# Swapping residues in a nanobody against acylphosphatase

The target is a bacterial acylphosphatase: MSGARRVRVRGTVQGVFYRQWTADRARALGVSGWVRNDPDGSVEALLEGESSALDVMISEMRRGPDGARVDRLDSEDAAAERTTGFEVRH

The starting nanobody, numbered sequentially rather than by an antibody scheme: QVQLVESGGGLVQAGGSLRLSCAASGFTLSNGVTAWFRRAPGKEREFVAAIIWSVGETFYTDSVKGRFTISRDHAKNTVSLQMNSLRPEDTAVYYCATFLYSPSFAYWGQGTRVTVSA

Here is the predicted structure of the unmutated complex.
Amino acid sequence: MSGARRVRVRGTVQGVFYRQWTADRARALGVSGWVRNDPDGSVEALLEGESSALDVMISEMRRGPDGARVDRLDSEDAAAERTTGFEVRH
Amino acid sequence: QVQLVESGGGLVQAGGSLRLSCAASGFTLSNGVTAWFRRAPGKEREFVAAIIWSVGETFYTDSVKGRFTISRDHAKNTVSLQMNSLRPEDTAVYYCATFLYSPSFAYWGQGTRVTVSA
């Protein structure tokens, strides 16, 4: 079952390659969507795909890459944007 | 030096079983997530199952729930996929991948072919 989730990640998550790492993991898991840095220091993402792949993706994002510290991840169901591929937004 | 090797693929009749194995050499699987993907002829690669090594939590795509079981073996540094009640639509090349946390690398195996005849 395909679906979409909106995610906000807080902590030391900007300037540590979090967006590119997120895109790489999403593409590997078959998850589409986008990720961006927000002015408040958080990272925001839309994730679309098969529900179990989204669960794995969110688990990955909660841990993050080396150099990042994820203090909090909030996730909620979202309307599909019918994205293809995974985009790093600036 | 770093390698993932899948094994256990083959030809099986519908209703049968196969057990795939993914063995890591040159690193341990314990610092990451190991997943199985498959690619059927003419289709894109799709997620099948995953296990978060540290806590043992498992994930399955809906079409395989109740039929496939992913498991880990700490002593052998392997992850397995037990595939029961196989159907022709399970025919695909199955790939093992591991997503390490530190360093943040993804490693992929070469794939093992599973053919399920009607």
């Amino acid at each position: 079952m395909s679906g979409a989730r909106r995610v906000r990640v807080r902590g030391t998550v900007q300037g540590v390659f979090y967006r590119q790492w997120t895109a790489d993991r999403a593409r590997a898991l078959g998850v589409s969507g986008w990720v961006r840095n927000d002015p408040d220091g958080s990272v925001e993402a839309l994730l679309e795909g098969e529900s179990s792949a989204l669960d794995v993706m969110i688990s990955e994002m909660r841990r993050g890459p080396d150099g990042a510290r994820v203090d909090r991840l909030d996730s909620e169901d979202a309307a599909a944007e019918r994205t293809t591929g995974f985009e790093v937004r600036h | 030096q770093v390698q993932l090797v899948e094994s256990g693929g083959g030809l099986v009749q519908a209703g049968g079983s196969l057990r795939l194995s993914c063995a890591a050499s040159g690193f341990t699987l314990s610092n990451g997530v190991t997943a199985w993907f498959r690619r059927a002829p003419g289709k894109e690669r799709e997620f099948v199952a995953a296990i978060i090594w540290s806590v043992g939590e498992t994930f399955y795509t809906d079409s395989v729930k109740g039929r496939f079981t992913i498991s880990r073996d700490h002593a052998k540094n392997t992850v397995s996929l037990q595939m029961n009640s196989l159907r022709p639509e399970d025919t695909a090349v199955y790939y093992c991948a591991t997503f390490l946390y530190s360093p943040s690398f993804a490693y992929w195996g070469q794939g093992t072919r599973v053919t399920v005849s009607a």

All structures here, and all verdicts on whether a swap strengthens, weakens or preserves binding, are computed rather than measured.

## Phenylalanine 105 to proline

In the binder's CDR3 loop, Phe105 only grazes target Arg25. What happens when it becomes proline?

The swap is predicted to be harmless but brings no gain, so the starting design remains the parent sequence, on which candidates are built. Pro105 makes no lasting target contact, and binder Ser102 loses its hydrogen bond to target Asp66. The phenyl ring probably contributes little in this pose.

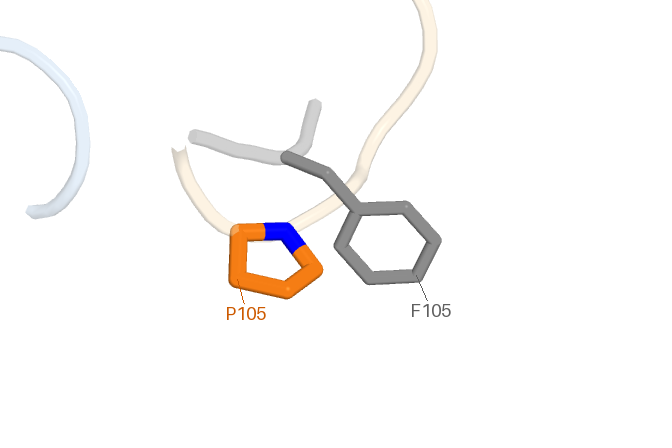
Phenylalanine 105 to proline, with the old binder overlaid on the new pose, the old side chain gray and the new orange; no target residue, otherwise blue, is near enough to draw. Dashes in these pictures mark polar contacts in a single prediction; the text follows the consensus of the predictions, so the two can differ.

## Serine 54 to aspartate, phenylalanine 59 to asparagine, proline 103 to tyrosine, alanine 106 to glutamine

Binder Phe59 rests on target Asp55 and Val56. Binder Pro103 and Ala106 brush target Asp66 and Arg25, respectively, while Ser54 has no steady partner. How does changing all four fare?

Predicted affinity decreases sharply, and the candidate cannot be placed reliably on the target. Losing the nonpolar cover that Phe59 provides is a plausible cause, but no swap is isolated.

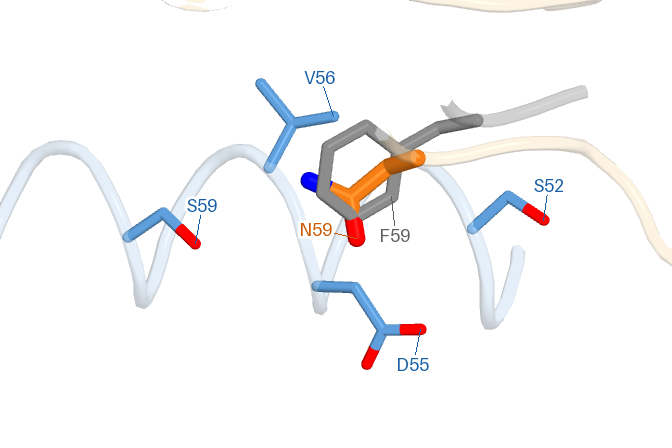
Phenylalanine 59 to asparagine, beside target Ser52, Asp55, Val56 and Ser59.

## Phenylalanine 99 to methionine

Phe99, in CDR3, lies against target Arg25, Ala28 and Leu29. What does methionine do in its place?

This candidate is a much poorer predicted binder, with no dependable pose. Methionine is also nonpolar, which suggests that this patch of helix needs the flat, rigid ring as well as hydrophobicity.

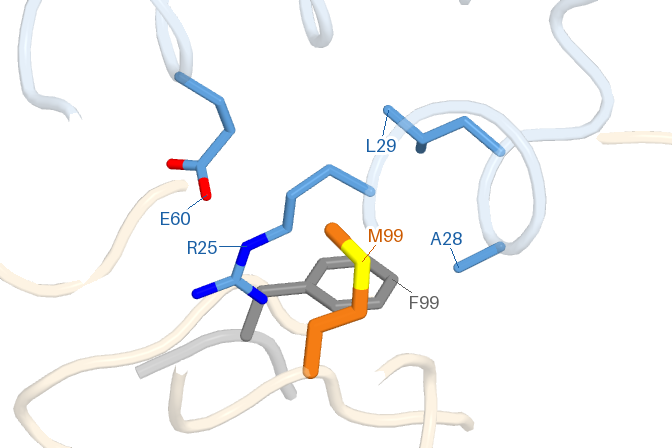
Phenylalanine 99 to methionine, with target Arg25, Ala28, Leu29 and Glu60.

## Phenylalanine 99 to glutamate

How does glutamate compare with binder Phe99 against the same target residues, Arg25, Ala28 and Leu29?

It is expected to reduce affinity greatly, and the binding geometry becomes uncertain. Although glutamate could in principle pair with arginine, burying a charge beside alanine and leucine is probably costly.

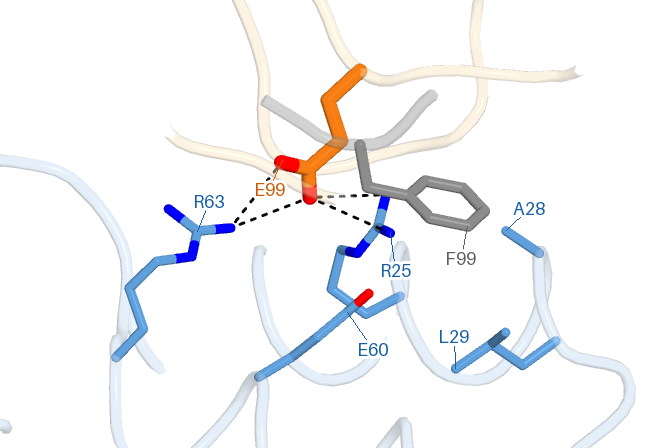
Phenylalanine 99 to glutamate, with target Arg25, Ala28, Leu29, Glu60 and Arg63.

## Isoleucine 52 to threonine

Ile52, in CDR2, makes glancing contact with target Ser59. What if it becomes the smaller, more polar threonine?

The swap is predicted to be harmful, and no trustworthy pose emerges. So faint a contact hardly explains this; isoleucine may help support the binder's own loops in this sequence.

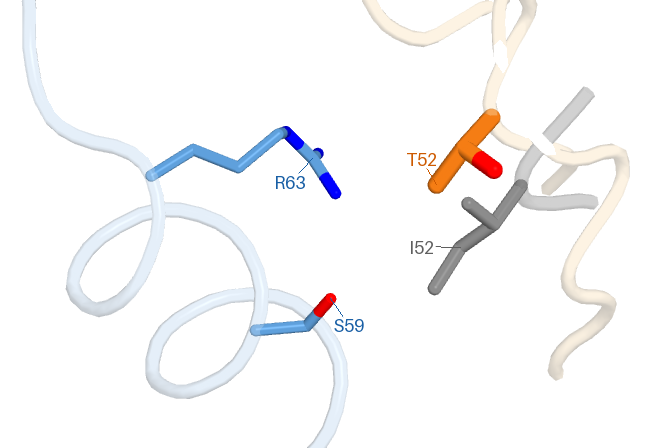
Isoleucine 52 to threonine, near target Ser59 and Arg63.

## Phenylalanine 99 to tyrosine

What follows from adding a hydroxyl to binder Phe99, the ring covering target Arg25, Ala28 and Leu29?

Predicted affinity decreases steeply, leaving no clear placement for the nanobody. Aromatic character alone seems insufficient, perhaps because the hydroxyl lacks room or a bonding partner. The starting design is still the parent sequence.

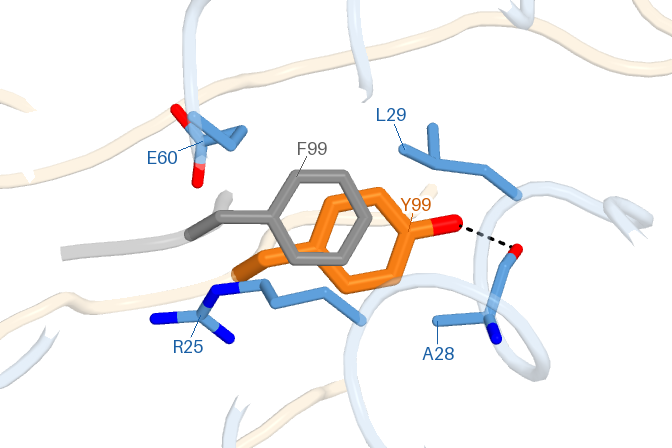
Phenylalanine 99 to tyrosine, with target Arg25, Ala28, Leu29 and Glu60.

## Serine 104 to threonine

Ser104, in CDR3, skims target Trp21, Arg25, Pro65 and Asp66. Does threonine's extra methyl group matter?

Predicted affinity is essentially unchanged, and the swap is not kept. Thr104 settles against target Trp21, and binder Tyr101 gains a hydrogen bond to target Glu60. Added contacts evidently need not yield a net benefit.

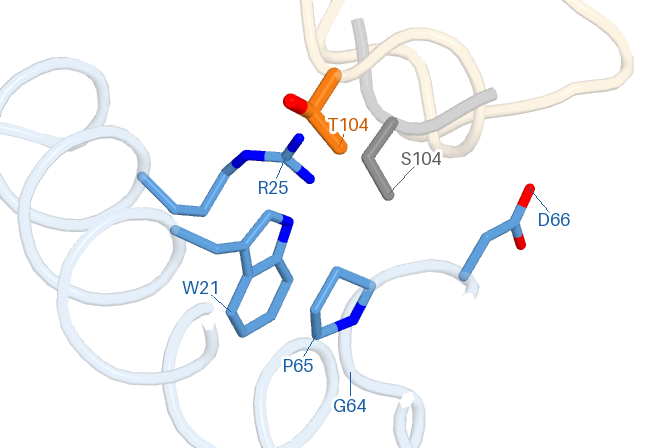
Serine 104 to threonine, among target Trp21, Arg25, Gly64, Pro65 and Asp66.

## Proline 103 to arginine

Pro103, in CDR3, just reaches target Asp66. What comes of putting arginine there?

The candidate is a far better predicted binder and becomes the parent sequence. The backbone of Arg103 hydrogen-bonds to target Arg25. Binder Tyr101 now pairs backbone to backbone with target Asp66, which loses its bond to binder Ser102, and binder Ser104 nestles against target Trp21 and Asp24.

No salt bridge appears for the arginine. Proline restricts the backbone and lacks an amide hydrogen, so its removal may matter more than the new charge, letting the loop fit more closely.

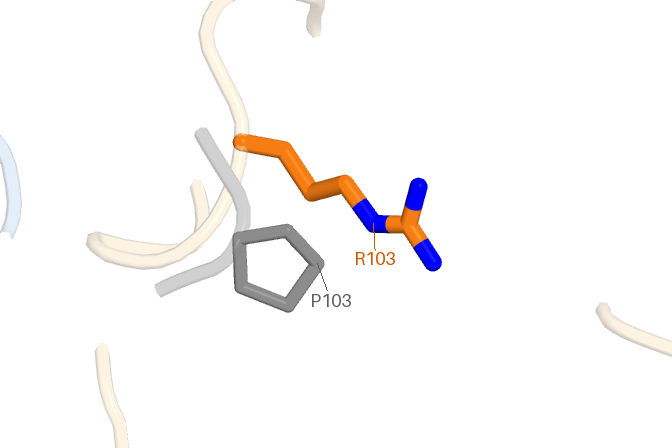
Proline 103 to arginine, with the old binder overlaid on the new pose and no target residue near enough to draw.

## Serine 54 to aspartate

Ser54, in CDR2, has no regular contact with the target. What does aspartate do here on its own?

It is predicted to be harmless, and the parent sequence stands. Asp54 finds no partner either, probably explaining the tolerance. Three contacts lapse without evident cost: binder Val33 with target Glu60, binder Arg45 with target Ala28, and binder Tyr101 with target Asp66.

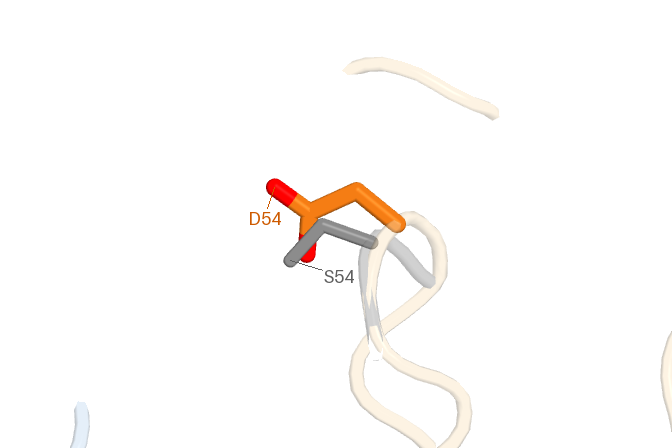
Serine 54 to aspartate, with no target residue within drawing range.

## Valine 55 to threonine

Neighbouring binder Val55 also lacks a steady target contact. How does the similarly shaped threonine fare?

This swap is predicted to be helpful and is carried forward. Thr55 does not engage the target either, so contacts leave the gain unexplained. A hydroxyl might simply suit a water-facing position better than a methyl.

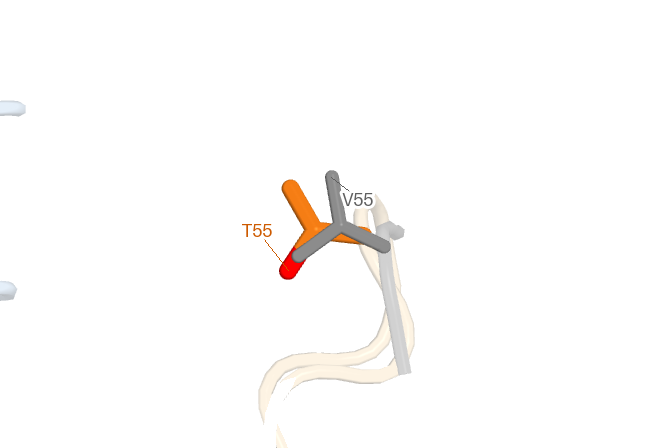
Valine 55 to threonine, with no target residue close enough to show.

## Serine 104 to leucine

Binder Ser104 now sits against target Phe17, Trp21 and Asp24, hydrogen-bonding to Asp24 and, through its backbone, to target Arg25. What does leucine change?

Affinity is expected to stay about level, so serine remains. Leu104 contacts target Gln20, Trp21 and Asp24 and keeps the backbone bond. Its larger nonpolar surface may offset the lost bond to Asp24.

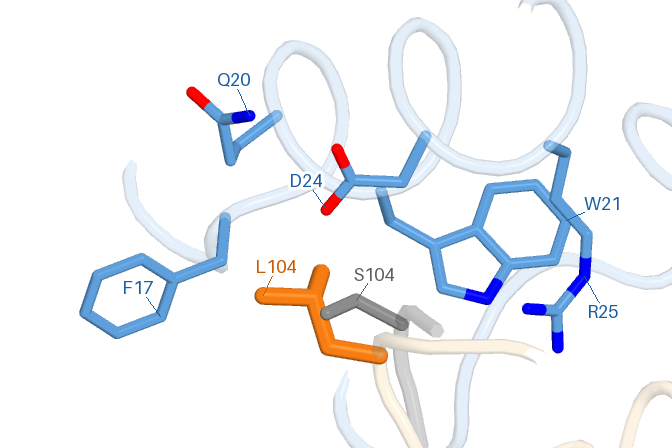
Serine 104 to leucine, among target Phe17, Gln20, Trp21, Asp24 and Arg25.

## Threonine 28 to serine, valine 33 to threonine, isoleucine 52 to threonine, alanine 106 to proline

In CDR1, Thr28 has no stable target contact, while Val33 leans on target Glu60. Binder Ile52 and Ala106 lightly touch target Ser59 and Ala28, respectively. What do these four swaps do together?

Predicted affinity increases, and all four enter the parent sequence. Thr33 hydrogen-bonds to target Glu60, Pro106 fits against target Ala28, Thr52 grazes target Ser59 and Glu60, and Ser28 stays unengaged. Binder Phe59 and Phe105 gain contact with target Ser59 and Asp24, respectively. Binder Ser104 loses its backbone bond to target Arg25, and binder Trp108 leaves target Ala28.

A hydroxyl partner for the glutamate and a stiffer CDR3 could both contribute, but neither is tested separately. Threonine 52, unfavorable alone earlier, is either tolerated or outweighed here.

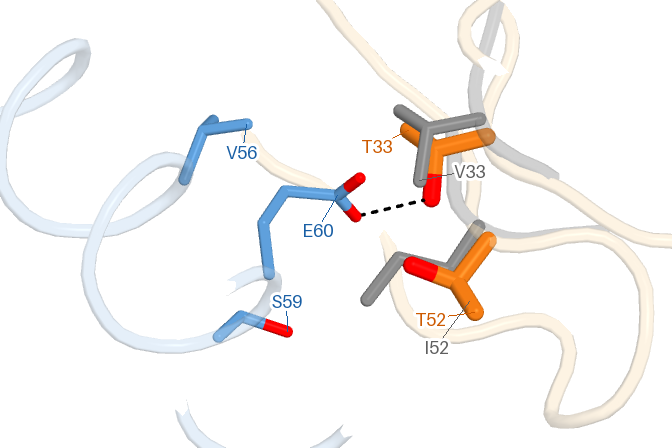
Valine 33 to threonine and isoleucine 52 to threonine, with target Val56, Ser59 and Glu60.

## Glutamate 57 to glutamine, phenylalanine 99 to valine, leucine 100 to aspartate, phenylalanine 105 to histidine

Binder Glu57 brushes target Ser59, Phe99 covers target Arg25, Ala28 and Leu29, the Leu100 backbone bonds to target Arg25, and Phe105 meets target Asp24. What if all four change?

The combination is predicted to be very harmful. Gln57 and Asp100 preserve the old contacts, but Val99 reaches only Arg25 and His105 scarcely meets Asp24. Binder Arg103 and Ser104 both lose their hold on target Trp21. Reduced coverage at position 99 would fit the single swaps there, though the others may share responsibility.

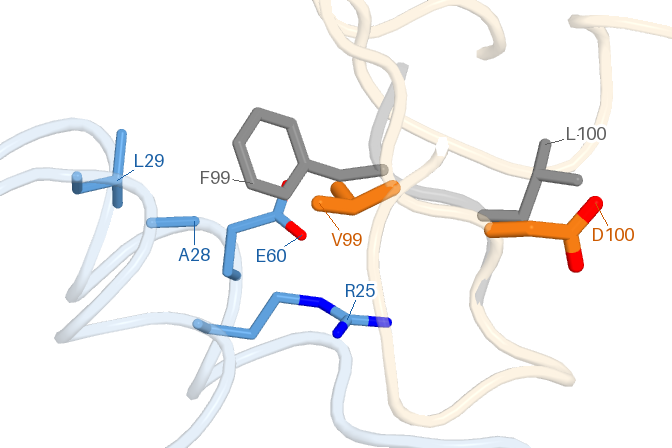
Phenylalanine 99 to valine and leucine 100 to aspartate, with target Arg25, Ala28, Leu29 and Glu60.

## Phenylalanine 59 to leucine

Phe59, in CDR2, spans target Asp55, Val56 and Ser59. How does leucine compare?

It makes a much poorer predicted binder. Leu59 retains Asp55 and Val56 but misses Ser59, and binder Thr61 loses its hydrogen bond to target Glu50. The broad ring probably covers this helix in a way that a smaller, branched side chain cannot.

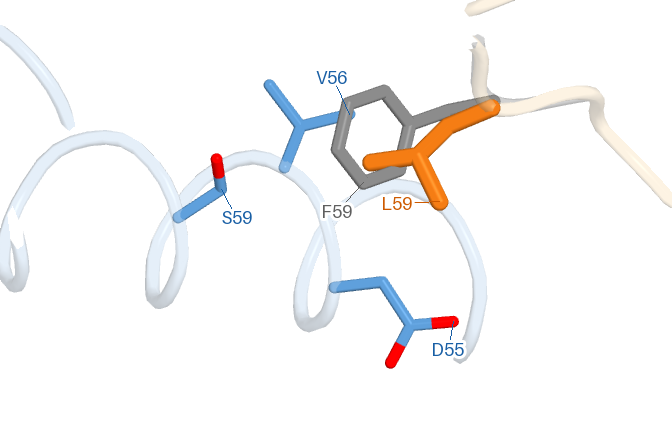
Phenylalanine 59 to leucine, against target Asp55, Val56 and Ser59.

## Threonine 33 to arginine, phenylalanine 59 to isoleucine, tyrosine 101 to isoleucine, phenylalanine 105 to tryptophan

Binder Thr33 bonds to target Glu60, and Phe59 lies across target Asp55, Val56 and Ser59. Binder Tyr101 engages target Arg63 and the Asp66 backbone, while Phe105 rests on target Asp24. What results from replacing them together?

A large decrease in affinity is predicted, with no reliable structure for the complex. Losing Phe59 is a likely contributor, given the leucine result, but the effects cannot be separated.

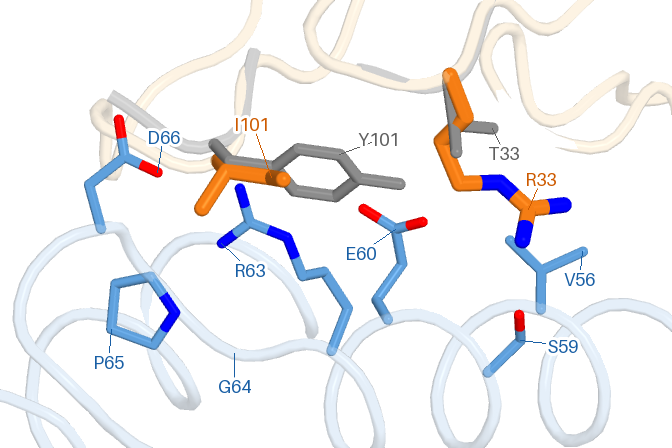
Tyrosine 101 to isoleucine and threonine 33 to arginine, overlaid on the earlier pose, with target residues including Glu60, Arg63 and Asp66.

## Tyrosine 101 to lysine

Binder Tyr101 lies along target Arg63 and shares a backbone hydrogen bond with target Asp66. What does lysine make of this site?

The swap is predicted to be harmless, and it is not adopted. Lys101 keeps the Asp66 bond, bonds to the backbones of target Arg63 and Gly64, and uses its own backbone to bond to target Trp21. The backbones of binder Asn31 and Phe99 also bond to Arg63. These polar links may merely compensate for the lost ring.

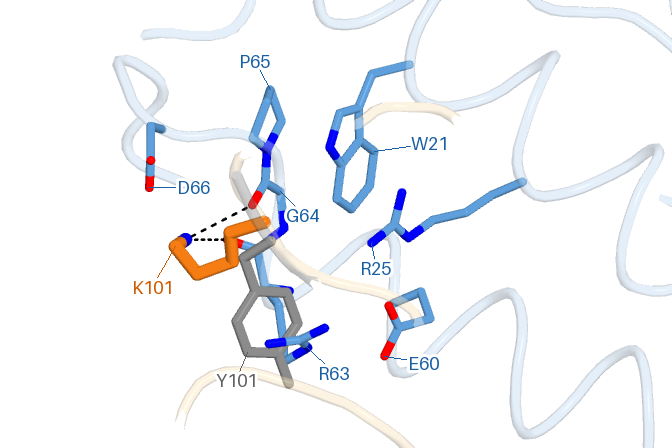
Tyrosine 101 to lysine, with target residues including Trp21, Arg63, Gly64 and Asp66.

## Phenylalanine 99 to tyrosine in the current parent sequence

Binder Phe99 still covers target Arg25, Ala28 and Leu29, but its loop now carries Arg103 and Pro106. How does tyrosine fare in this setting?

Once more it is expected to reduce affinity greatly. Tyr99 touches the same three residues, while binder Ser104 regains its backbone bond to target Arg25 and slips off target Trp21. These shifts hardly explain so large a loss; a cost of burying the hydroxyl remains plausible.

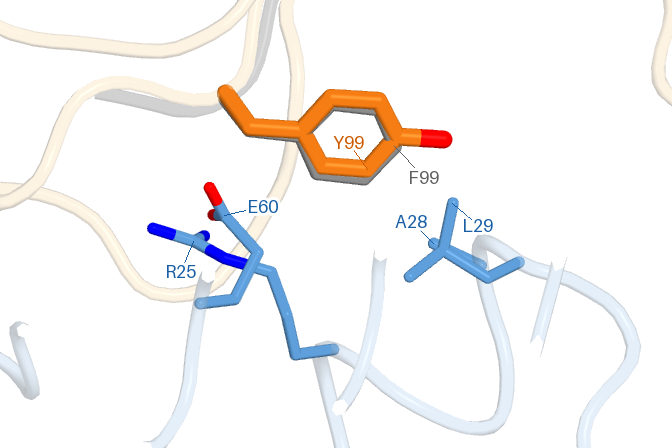
Phenylalanine 99 to tyrosine, beside target Arg25, Ala28, Leu29 and Glu60.

## Tyrosine 101 to leucine, serine 102 to asparagine, arginine 103 to tyrosine, serine 104 to arginine

Along CDR3, Tyr101 engages target Arg63 and Asp66, Ser102 grazes that aspartate, the Arg103 backbone bonds to target Trp21 and Arg25, and Ser104 contacts target Trp21 and Asp24. What does rewriting this stretch do?

Predicted affinity decreases markedly, and the parent sequence is retained. Arg104 forms a salt bridge with Asp24 and a backbone bond to Arg25, and Asn102 rests on Asp66. However, Leu101 keeps only the Arg63 contact, Tyr103 bonds only to Arg25, and binder Phe59 loses target Ser59. The salt bridge may be unable to make up for a less well-seated loop, though no single swap can be blamed.

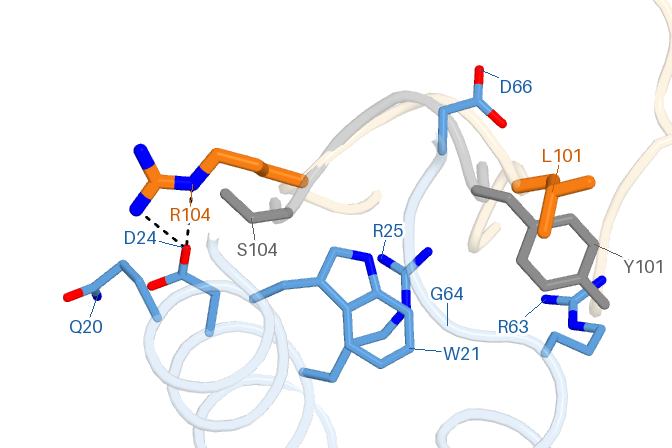
Tyrosine 101 to leucine and serine 104 to arginine, with target residues including Trp21, Asp24, Arg25, Arg63 and Asp66.

## What does this target want from a binder?

The best design overall is a far better predicted binder than the start, and its interface is modelled with confidence. It carries threonine 28 to serine, valine 33 to threonine, isoleucine 52 to threonine, valine 55 to threonine, proline 103 to arginine and alanine 106 to proline.

Its sequence is: QVQLVESGGGLVQAGGSLRLSCAASGFSLSNGTTAWFRRAPGKEREFVAAITWSTGETFYTDSVKGRFTISRDHAKNTVSLQMNSLRPEDTAVYYCATFLYSRSFPYWGQGTRVTVSA

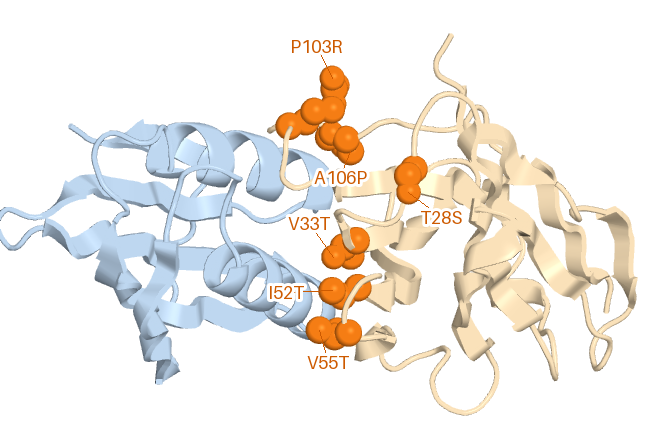
The whole final complex, with the target pale blue, the binder pale orange and side chains that differ from the start as orange spheres.

The predictions favor two binder phenylalanines lying on the target's helices: Phe99 on Arg25, Ala28 and Leu29, and Phe59 on Asp55, Val56 and Ser59. Framework residues extend this surface, with Phe37 on target Leu29 and Phe47 on target Ser52, Ala53 and Val56. Around it, binder Asn31, Thr33, Arg45 and Thr61 supply hydrogen bonds to target Asp66, Glu60, the Ala28 backbone and Glu50, respectively.

They also favor a CDR3 whose backbone can bond to target Trp21, Arg25 and Asp66, with arginine rather than proline at binder position 103. Nearby side chains have some latitude: position 101 accepts tyrosine or lysine, and 104 accepts serine, threonine or leucine in the settings tried. Away from the contacts, threonine is preferred to valine at binder position 55.

The changes to avoid, by these predictions, are replacing Phe99 or Phe59, even with close chemical relatives, and rewriting CDR3 in ways that cost its backbone bonds.